Reading a Charged, Polar Helical Surface: Binder Design Against an HRDC Domain

How does a small protein hold on to a surface that is mostly charged and polar? The target here is an HRDC domain-containing protein from Flavobacterium sp. The site offers basic residues (K24, R27, R30), acidic ones (D32, E35), polar ones (S28, N31, N38, S40, N47) and a modest nonpolar area around A34, W39, A41 and F42. Opposite charges must meet, polar groups need partners, and the small greasy area needs something to cover it. Everything said here about structure and binding is computed; none of it has been measured.

Target: MKTQKSENRLQQDDLTIDELKTFKALRSWRNDLAEKLNWSAFRICHNSHLLEIAKKNPKTFSELENISSFGKARAEKYGDDIILVLNSFKQI
Starting binder: NHHRLFQRLKREYRSIREPIKRRLNALQARLARLLSRSSSPEDRARIIARFARPIAILQAEISVLDSLRDAIESAEPAAQ

In silico complex, binder last:
């Protein structure tokens, strides 16, 4: 009940330390790509997308695609890169 | 003209971040090569310990810069 309210989006405070590390790695990747394309970072995706990905920790492209706020179009464009980041971070 | 200000801020952000990212990538690649050639857990632990602090420092610097980019883009009217 204390935190039961509208769940319109995740915040960094909702993440564990490991999930926050994952979020920071994903944000670093997105900002790398934004620099290469000379784009605003949110044109690739929003921090709210990266927070949700870090929390859900999709193991496969299909799981990533099913994160509805992220959507199939972004998954098709960026999904391989995102899964690589998740796998490289999660490597023991 | 705040478009020029934000373009300047983004350019300065890029110029600071790029060499840090290059160095981080180089250290991570070197670590990976050393680990791939290591056969003993003791050697692997020693190698990881040698690289841990330099990598963590560079990662912290990148995280600060990425937070700064968030602030720049949040304040930029055209980005809204």
């Amino acid at each position: 009940m204390k935190t039961q309210k509208s769940e319109n989006r995740l915040q960094q405070d909702d993440l564990t330390i490991d999930e926050l590390k994952t979020f920071k790695a994903l944000r670093s990747w997105r900002n790398d790509l934004a620099e290469k394309l000379n784009w605003s970072a949110f044109r690739i995706c929003h921090n709210s997308h990266l927070l949700e990905i870090a929390k859900k920790n999709p193991k496969t492209f299909s799981e990533l695609e099913n994160i509805s706020s992220f959507g199939k179009a972004r998954a098709e464009k960026y999904g391989d890169d995102i899964i690589l980041v998740l796998n490289s971070f999660k490597q023991i | 003209n705040h478009h020029r200000l934000f373009q300047r801020l983004k350019r300065e952000y890029r110029s600071i971040r790029e060499p840090i990212k290059r160095r981080l990538n180089a250290l991570q690649a070197r670590l990976a090569r050393l680990l791939s050639r290591s056969s003993s857990p003791e050697d692997r632990a020693r190698i990881i310990a040698r690289f841990a602090r330099p990598i963590a420092i560079l990662q912290a610097e990148i995280s600060v810069l990425d937070s700064l980019r968030d602030a720049i883009e949040s304040a930029e009217p055209a980005a809204q």

The starting binder is an 80-residue minibinder that lays two helices on the site. In the model, helix 1 sets R14, R17 and K21 against the target's acidic E35 and D32, while helix 2 sets D66 and D70 among the target's R27, R30 and N31. Each candidate below changes the working design, meaning the best one so far.

1. Q: Are K10L+L31R, both on helix 1, tolerated without loss of affinity?
A: No, a large loss of affinity is predicted, and the working design stays as it is. K10 only grazes the target's S40, and L31 has no lasting contact with the target. With both substitutions, the model cannot place the binder confidently. The contacts do not explain so large a drop, and the pair leaves the blame undivided.

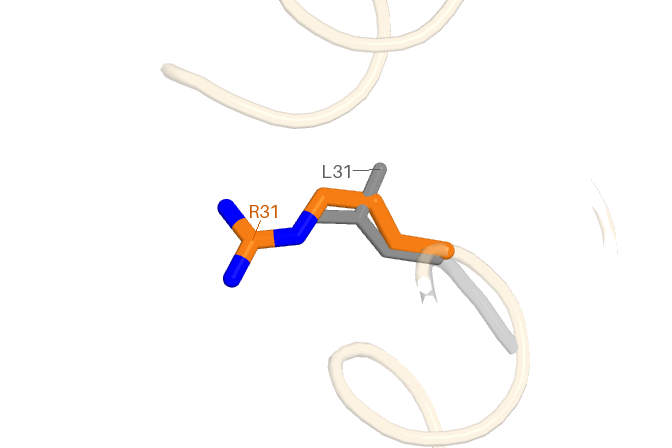
L31R on the binder, with the old side chain gray and the new one orange, laid onto the earlier pose; no target residue is close enough to be drawn. Here and below, any dashes link polar atoms that lie close in one sampled model; the text counts only contacts that most of the models share.

2. Q: Assuming the R14P+E73A variant were built, would it beat the working design at binding the target?
A: Probably not; it is predicted to fall far short, and the working design stands. On helix 1, R14 packs against the target's E35 and forms a salt bridge with it. On helix 2, E73 packs on the target's S40 and A41 and hydrogen-bonds to the backbone of A41. The variant has no reliable predicted pose. A likely reason is that neither proline nor alanine has a side chain able to replace those polar contacts.

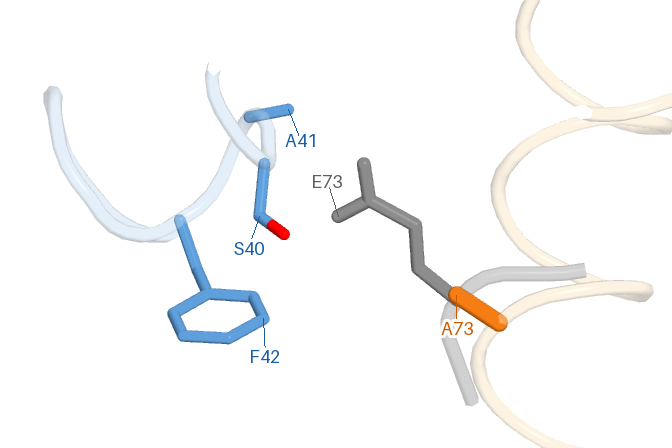
E73A on the binder, laid onto the earlier pose, near the target's S40, A41 and F42.

3. Q: Is R17K+S63Y a neutral change as far as binding goes?
A: No, it is predicted to be strongly detrimental, so neither substitution is kept. R17, on helix 1, hydrogen-bonds to the target's S28, both side chain and backbone, and pairs with D32. S63, on helix 2, packs on the target's K24. Once both change, no trustworthy pose remains. Lysine keeps the positive charge, so charge alone is perhaps not enough at 17; the much bulkier tyrosine at 63 may equally be at fault.

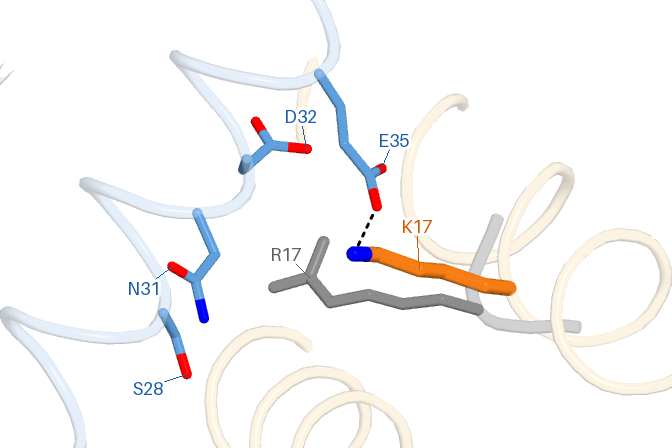
R17K on the binder, near the target's S28, N31, D32 and E35.

4. Q: In a short answer, what is the expected effect of R14L+R17N on binding?
A: It is expected to diminish binding greatly, and the working design is unchanged. Both positions lie on helix 1, where R14 pairs with the target's E35, and R17 pairs with D32 and hydrogen-bonds to S28. The model loses its confident placement of the binder. Leucine and asparagine are both uncharged, so the probable cause is that two positive charges facing an acidic patch are gone at once.

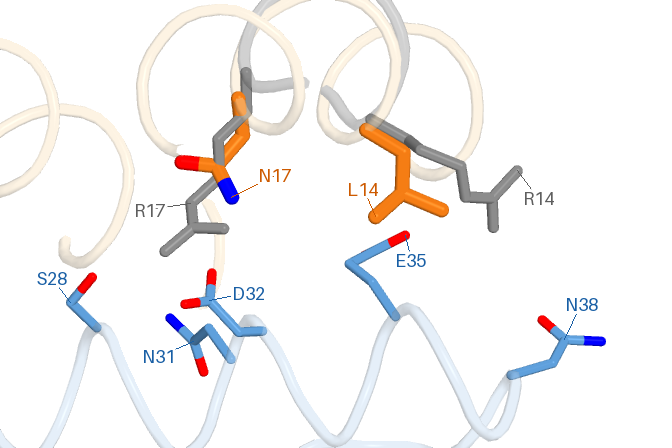
R14L and R17N on the binder, laid onto the earlier pose, near the target's S28, N31, D32, E35 and N38.

5. Q: What would you expect if E12G+S67D were applied to the binder and then tested against the target?
A: Expect much stronger binding, according to the prediction; both substitutions enter the working design. E12, on helix 1, has no steady contact with the target, and neither does G12. On helix 2, S67 hydrogen-bonds to the target's R27, whereas D67 forms a salt bridge with it. Nearby, S63 gains a hydrogen bond to the target's K24. A negative charge plausibly suits this basic corner, though E12G travels with it and its share is unknown.

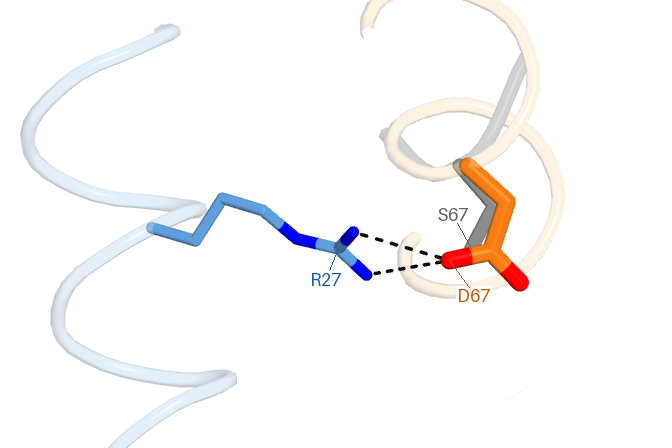
S67D on the binder, near the target's R27.

6. Q: Is D66G+E73F, on helix 2, tolerated without loss of affinity?
A: No, affinity is predicted to fall sharply, and the working design holds. D66 packs on the target's R27 and N31 and hydrogen-bonds to N31. E73 packs on S40, A41 and now F42, and still hydrogen-bonds to the backbone of A41. The altered binder has no dependable pose. Phenylalanine could in principle suit the target's F42, but it cannot supply glutamate's hydrogen bond, and glycine brings no side chain at all; those losses probably matter.

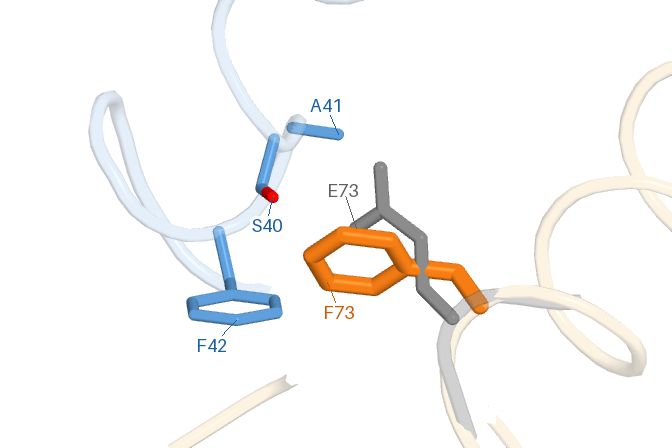
E73F on the binder, laid onto the earlier pose, near the target's S40, A41 and F42.

7. Q: Assuming the K21E+D67F variant were built, would it beat the working design?
A: Probably not; the prediction puts it far behind, and nothing is carried forward. K21, on helix 1, pairs with the target's D32, packs on it and hydrogen-bonds to S28. D67, on helix 2, pairs with R27. The variant cannot be docked with confidence. The likely trouble is charge: glutamate would face the target's like-charged D32, and phenylalanine has no charge to offer R27.

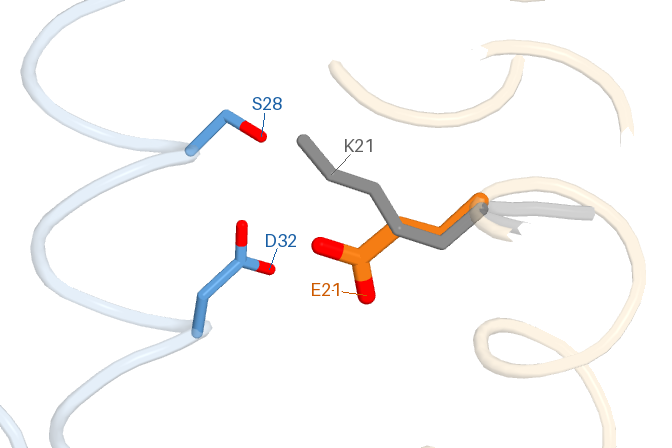
K21E on the binder, laid onto the earlier pose, near the target's S28 and D32.

8. Q: Is H2N+D67S a neutral change as far as binding goes?
A: No, a severe loss is predicted, and the working design keeps H2 and D67. H2, on helix 1, has no steady contact with the target. D67 holds its salt bridge with the target's R27, and serine, being uncharged, cannot. That may contribute, but the contacts do not fully explain the vanished pose: the starting binder also carries S67 and is still placed on the site.

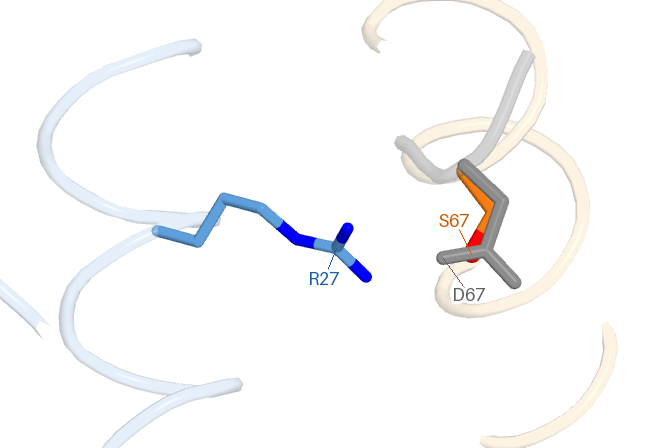
D67S on the binder, laid onto the earlier pose, near the target's R27.

9. Q: Briefly, what is the expected effect of Y13I+D66E on binding?
A: It is expected to diminish binding heavily, so the working design remains. Y13, on helix 1, packs on the target's E35. D66, on helix 2, packs on R27 and N31 and hydrogen-bonds to N31. Together the substitutions leave the model without a credible pose. Isoleucine lacks tyrosine's aromatic ring and hydroxyl, which may count beside a polar residue, while glutamate keeps the charge of D66 on a longer side chain. Which one does the harm stays open.

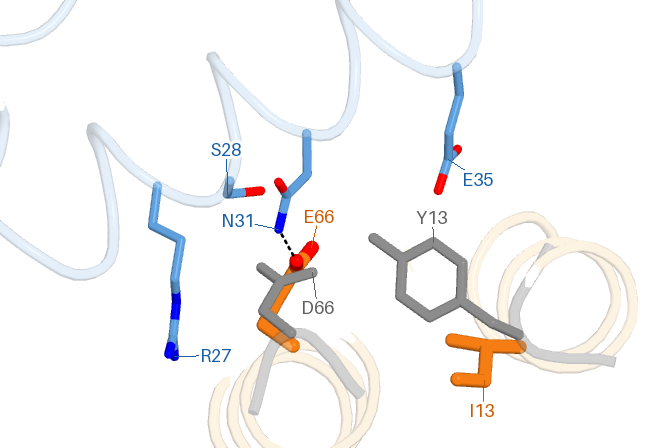
Y13I and D66E on the binder, near the target's R27, S28, N31 and E35.

10. Q: What would you expect if Y13R+S63D were applied to the binder and then tested?
A: Expect far weaker binding, by the prediction; the working design is kept. This time there is a pose to read. R13 forms a salt bridge with the target's E35, but R14 loses its own, while R17 gains one. D63 still packs on K24 but drops the hydrogen bonds S63 makes to K24 and R27. Elsewhere, R69 no longer packs on A41, and D70 loses its pairing with R30. An added arginine probably competes for the same E35 instead of adding a partner.

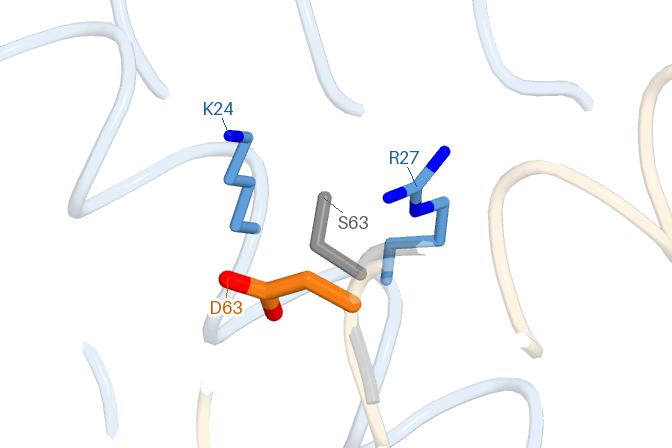
S63D on the binder, near the target's K24 and R27.

11. Q: Is R23I+S63D tolerated without loss of affinity?
A: Yes, tolerated, with predicted affinity about unchanged; lacking a gain, it is not carried forward. Position 23, on helix 1, has no steady contact with the target before or after. D63 gives up the side-chain hydrogen bonds to the target's K24 and R27 but gains a salt bridge with K24, and its backbone still hydrogen-bonds to R27. R69 loses its packing on A41. The new charge pairing perhaps offsets what is lost.

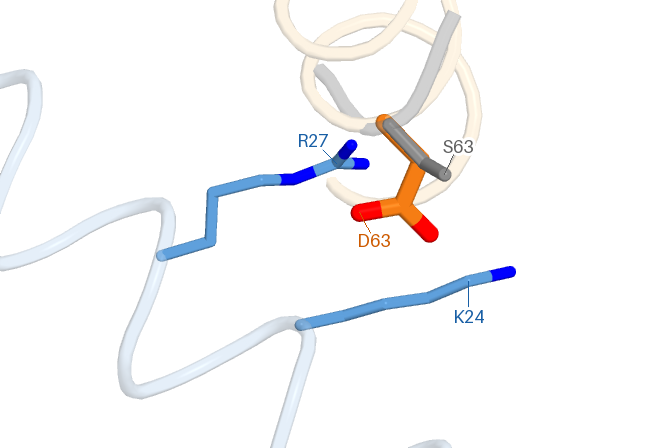
S63D on the binder, in the candidate with R23I, near the target's K24 and R27.

12. Q: Assuming the I62L+D66E variant were built, would it beat the working design?
A: Probably not; it is predicted to fall a long way short, and the working design stays. Both positions are on helix 2, and both keep their contacts: residue 62 just reaches the target's S28, and E66 still packs on R27 and N31 and hydrogen-bonds to N31. The losses lie elsewhere, in Y13's packing on E35, K21's hydrogen bond to S28 and R69's packing on A41. Glutamate's extra length might disturb the fit, but the contacts do not settle it.

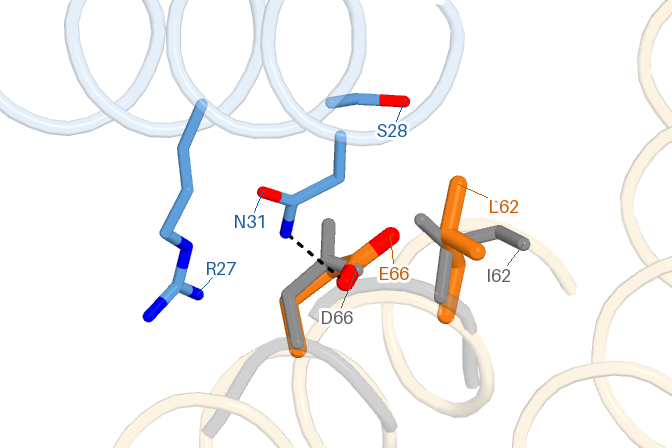
I62L and D66E on the binder, near the target's R27, S28 and N31.

13. Q: Is A26P+P77M a neutral change as far as binding goes?
A: No, it is predicted to be beneficial, and both substitutions join the working design. Residue 26, on helix 1, has no steady contact with the target as alanine or as proline. P77, on helix 2, has none either, but M77 packs on the target's F42. K21 stops packing on D32 while keeping its salt bridge. A flexible nonpolar side chain plausibly suits an aromatic ring, though A26P's part is not isolated.

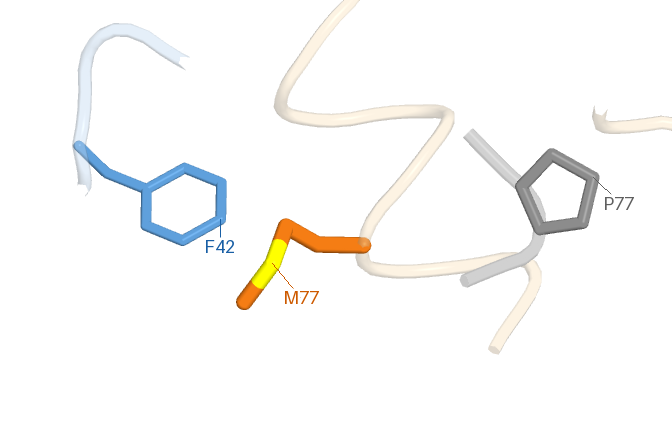
P77M on the binder, with the old binder laid onto the new pose, near the target's F42.

14. Q: In brief, what is the expected effect of P26I+R69M on binding?
A: It is expected to diminish binding, and the working design keeps P26 and R69. Residue 26 still has no steady contact. On helix 2, R69 pairs with the target's E35, hydrogen-bonds to the backbone of W39 and packs on A41; M69 does none of this. R17 gains a salt bridge with E35 and K21 packs on D32 again, but Y13 and R14 lose contacts with E35, and D70 loses its pairing with R30. Methionine's lack of charge probably matters most here.

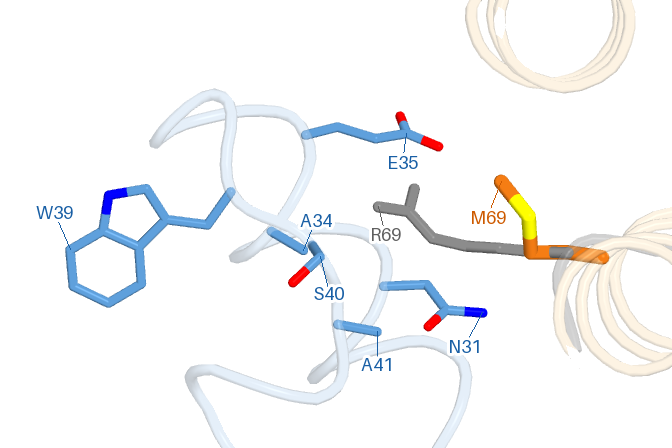
R69M on the binder, near the target's N31, A34, E35, W39, S40 and A41.

15. Q: What would you expect if K21R+D67E were applied to the binder and then tested?
A: Expect weaker binding, the prediction says, so the working design is untouched. Both charges survive: R21 keeps the salt bridge with the target's D32, and E67 keeps the one with R27 and packs on it as well. Yet R21 loses the hydrogen bond to S28, Y13 loses one to N31, and S63 loses those to K24 and R27. Matching charge is apparently not enough here; side-chain size and shape may matter too.

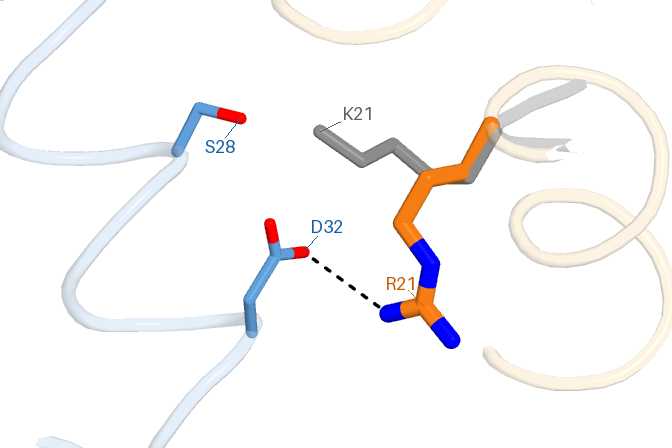
K21R on the binder, near the target's S28 and D32.

16. Q: Is R17I+E73K tolerated without loss of affinity?
A: No, a large loss is predicted, and the working design stands. R17 hydrogen-bonds to the target's S28 and pairs with D32; E73 packs on S40 and A41 and hydrogen-bonds to the backbone of A41. With both replaced, the model finds no convincing pose. Isoleucine can neither pair with D32 nor hydrogen-bond through its side chain, a likely part of the cause, while lysine reverses the charge at 73.

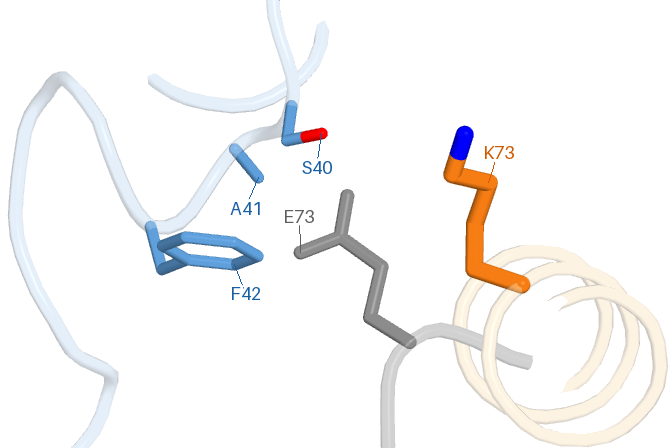
E73K on the binder, near the target's S40, A41 and F42.

The best design overall is therefore the one carrying E12G, S67D, A26P and P77M, predicted to bind far better than the starting binder.

Final binder: NHHRLFQRLKRGYRSIREPIKRRLNPLQARLARLLSRSSSPEDRARIIARFARPIAILQAEISVLDDLRDAIESAEMAAQ

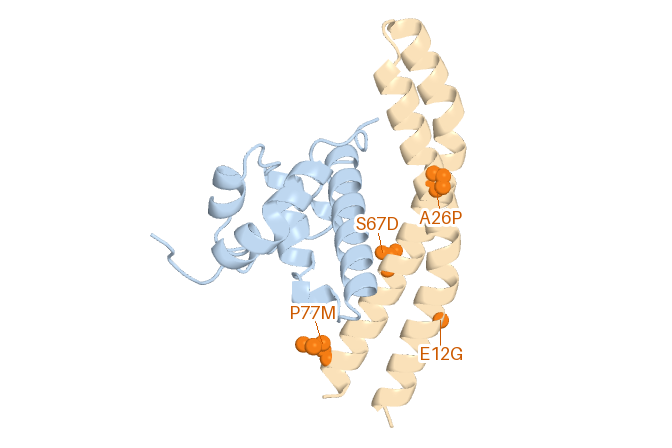
The whole final complex, target pale blue and binder pale orange, with the side chains that differ from the start shown as orange spheres.

So what does this target want from a binder? On helix 1, the predictions favor positive charge facing the target's D32 and E35: arginine at 14 and 17, lysine at 21. Every replacement tried at these positions scores worse, even R17K and K21R, which keep the charge, though always alongside a second substitution. Y13 also looks worth keeping, since neither isoleucine nor arginine does well there.

On helix 2, the predictions favor aspartate at 66 and 67 beside the target's R27 and N31; glutamate in either place accompanies a loss. D70, which pairs with R27 and R30, is never varied, so its value is inferred from its contacts alone. R69 reaches E35, W39 and A41 together, and E73 holds the backbone of A41; alanine, phenylalanine and lysine at 73 all coincide with large losses. Position 63 is less clear: serine serves well, and aspartate is harmless in one candidate but part of a poor one in another. At 77, a nonpolar side chain such as methionine seems to suit F42.

What should be avoided? Reversed or missing charge opposite D32, E35 and R27, and the assumption that a like-charged swap is safe. Because the substitutions come in pairs, each of these lessons is a lean, not a proof.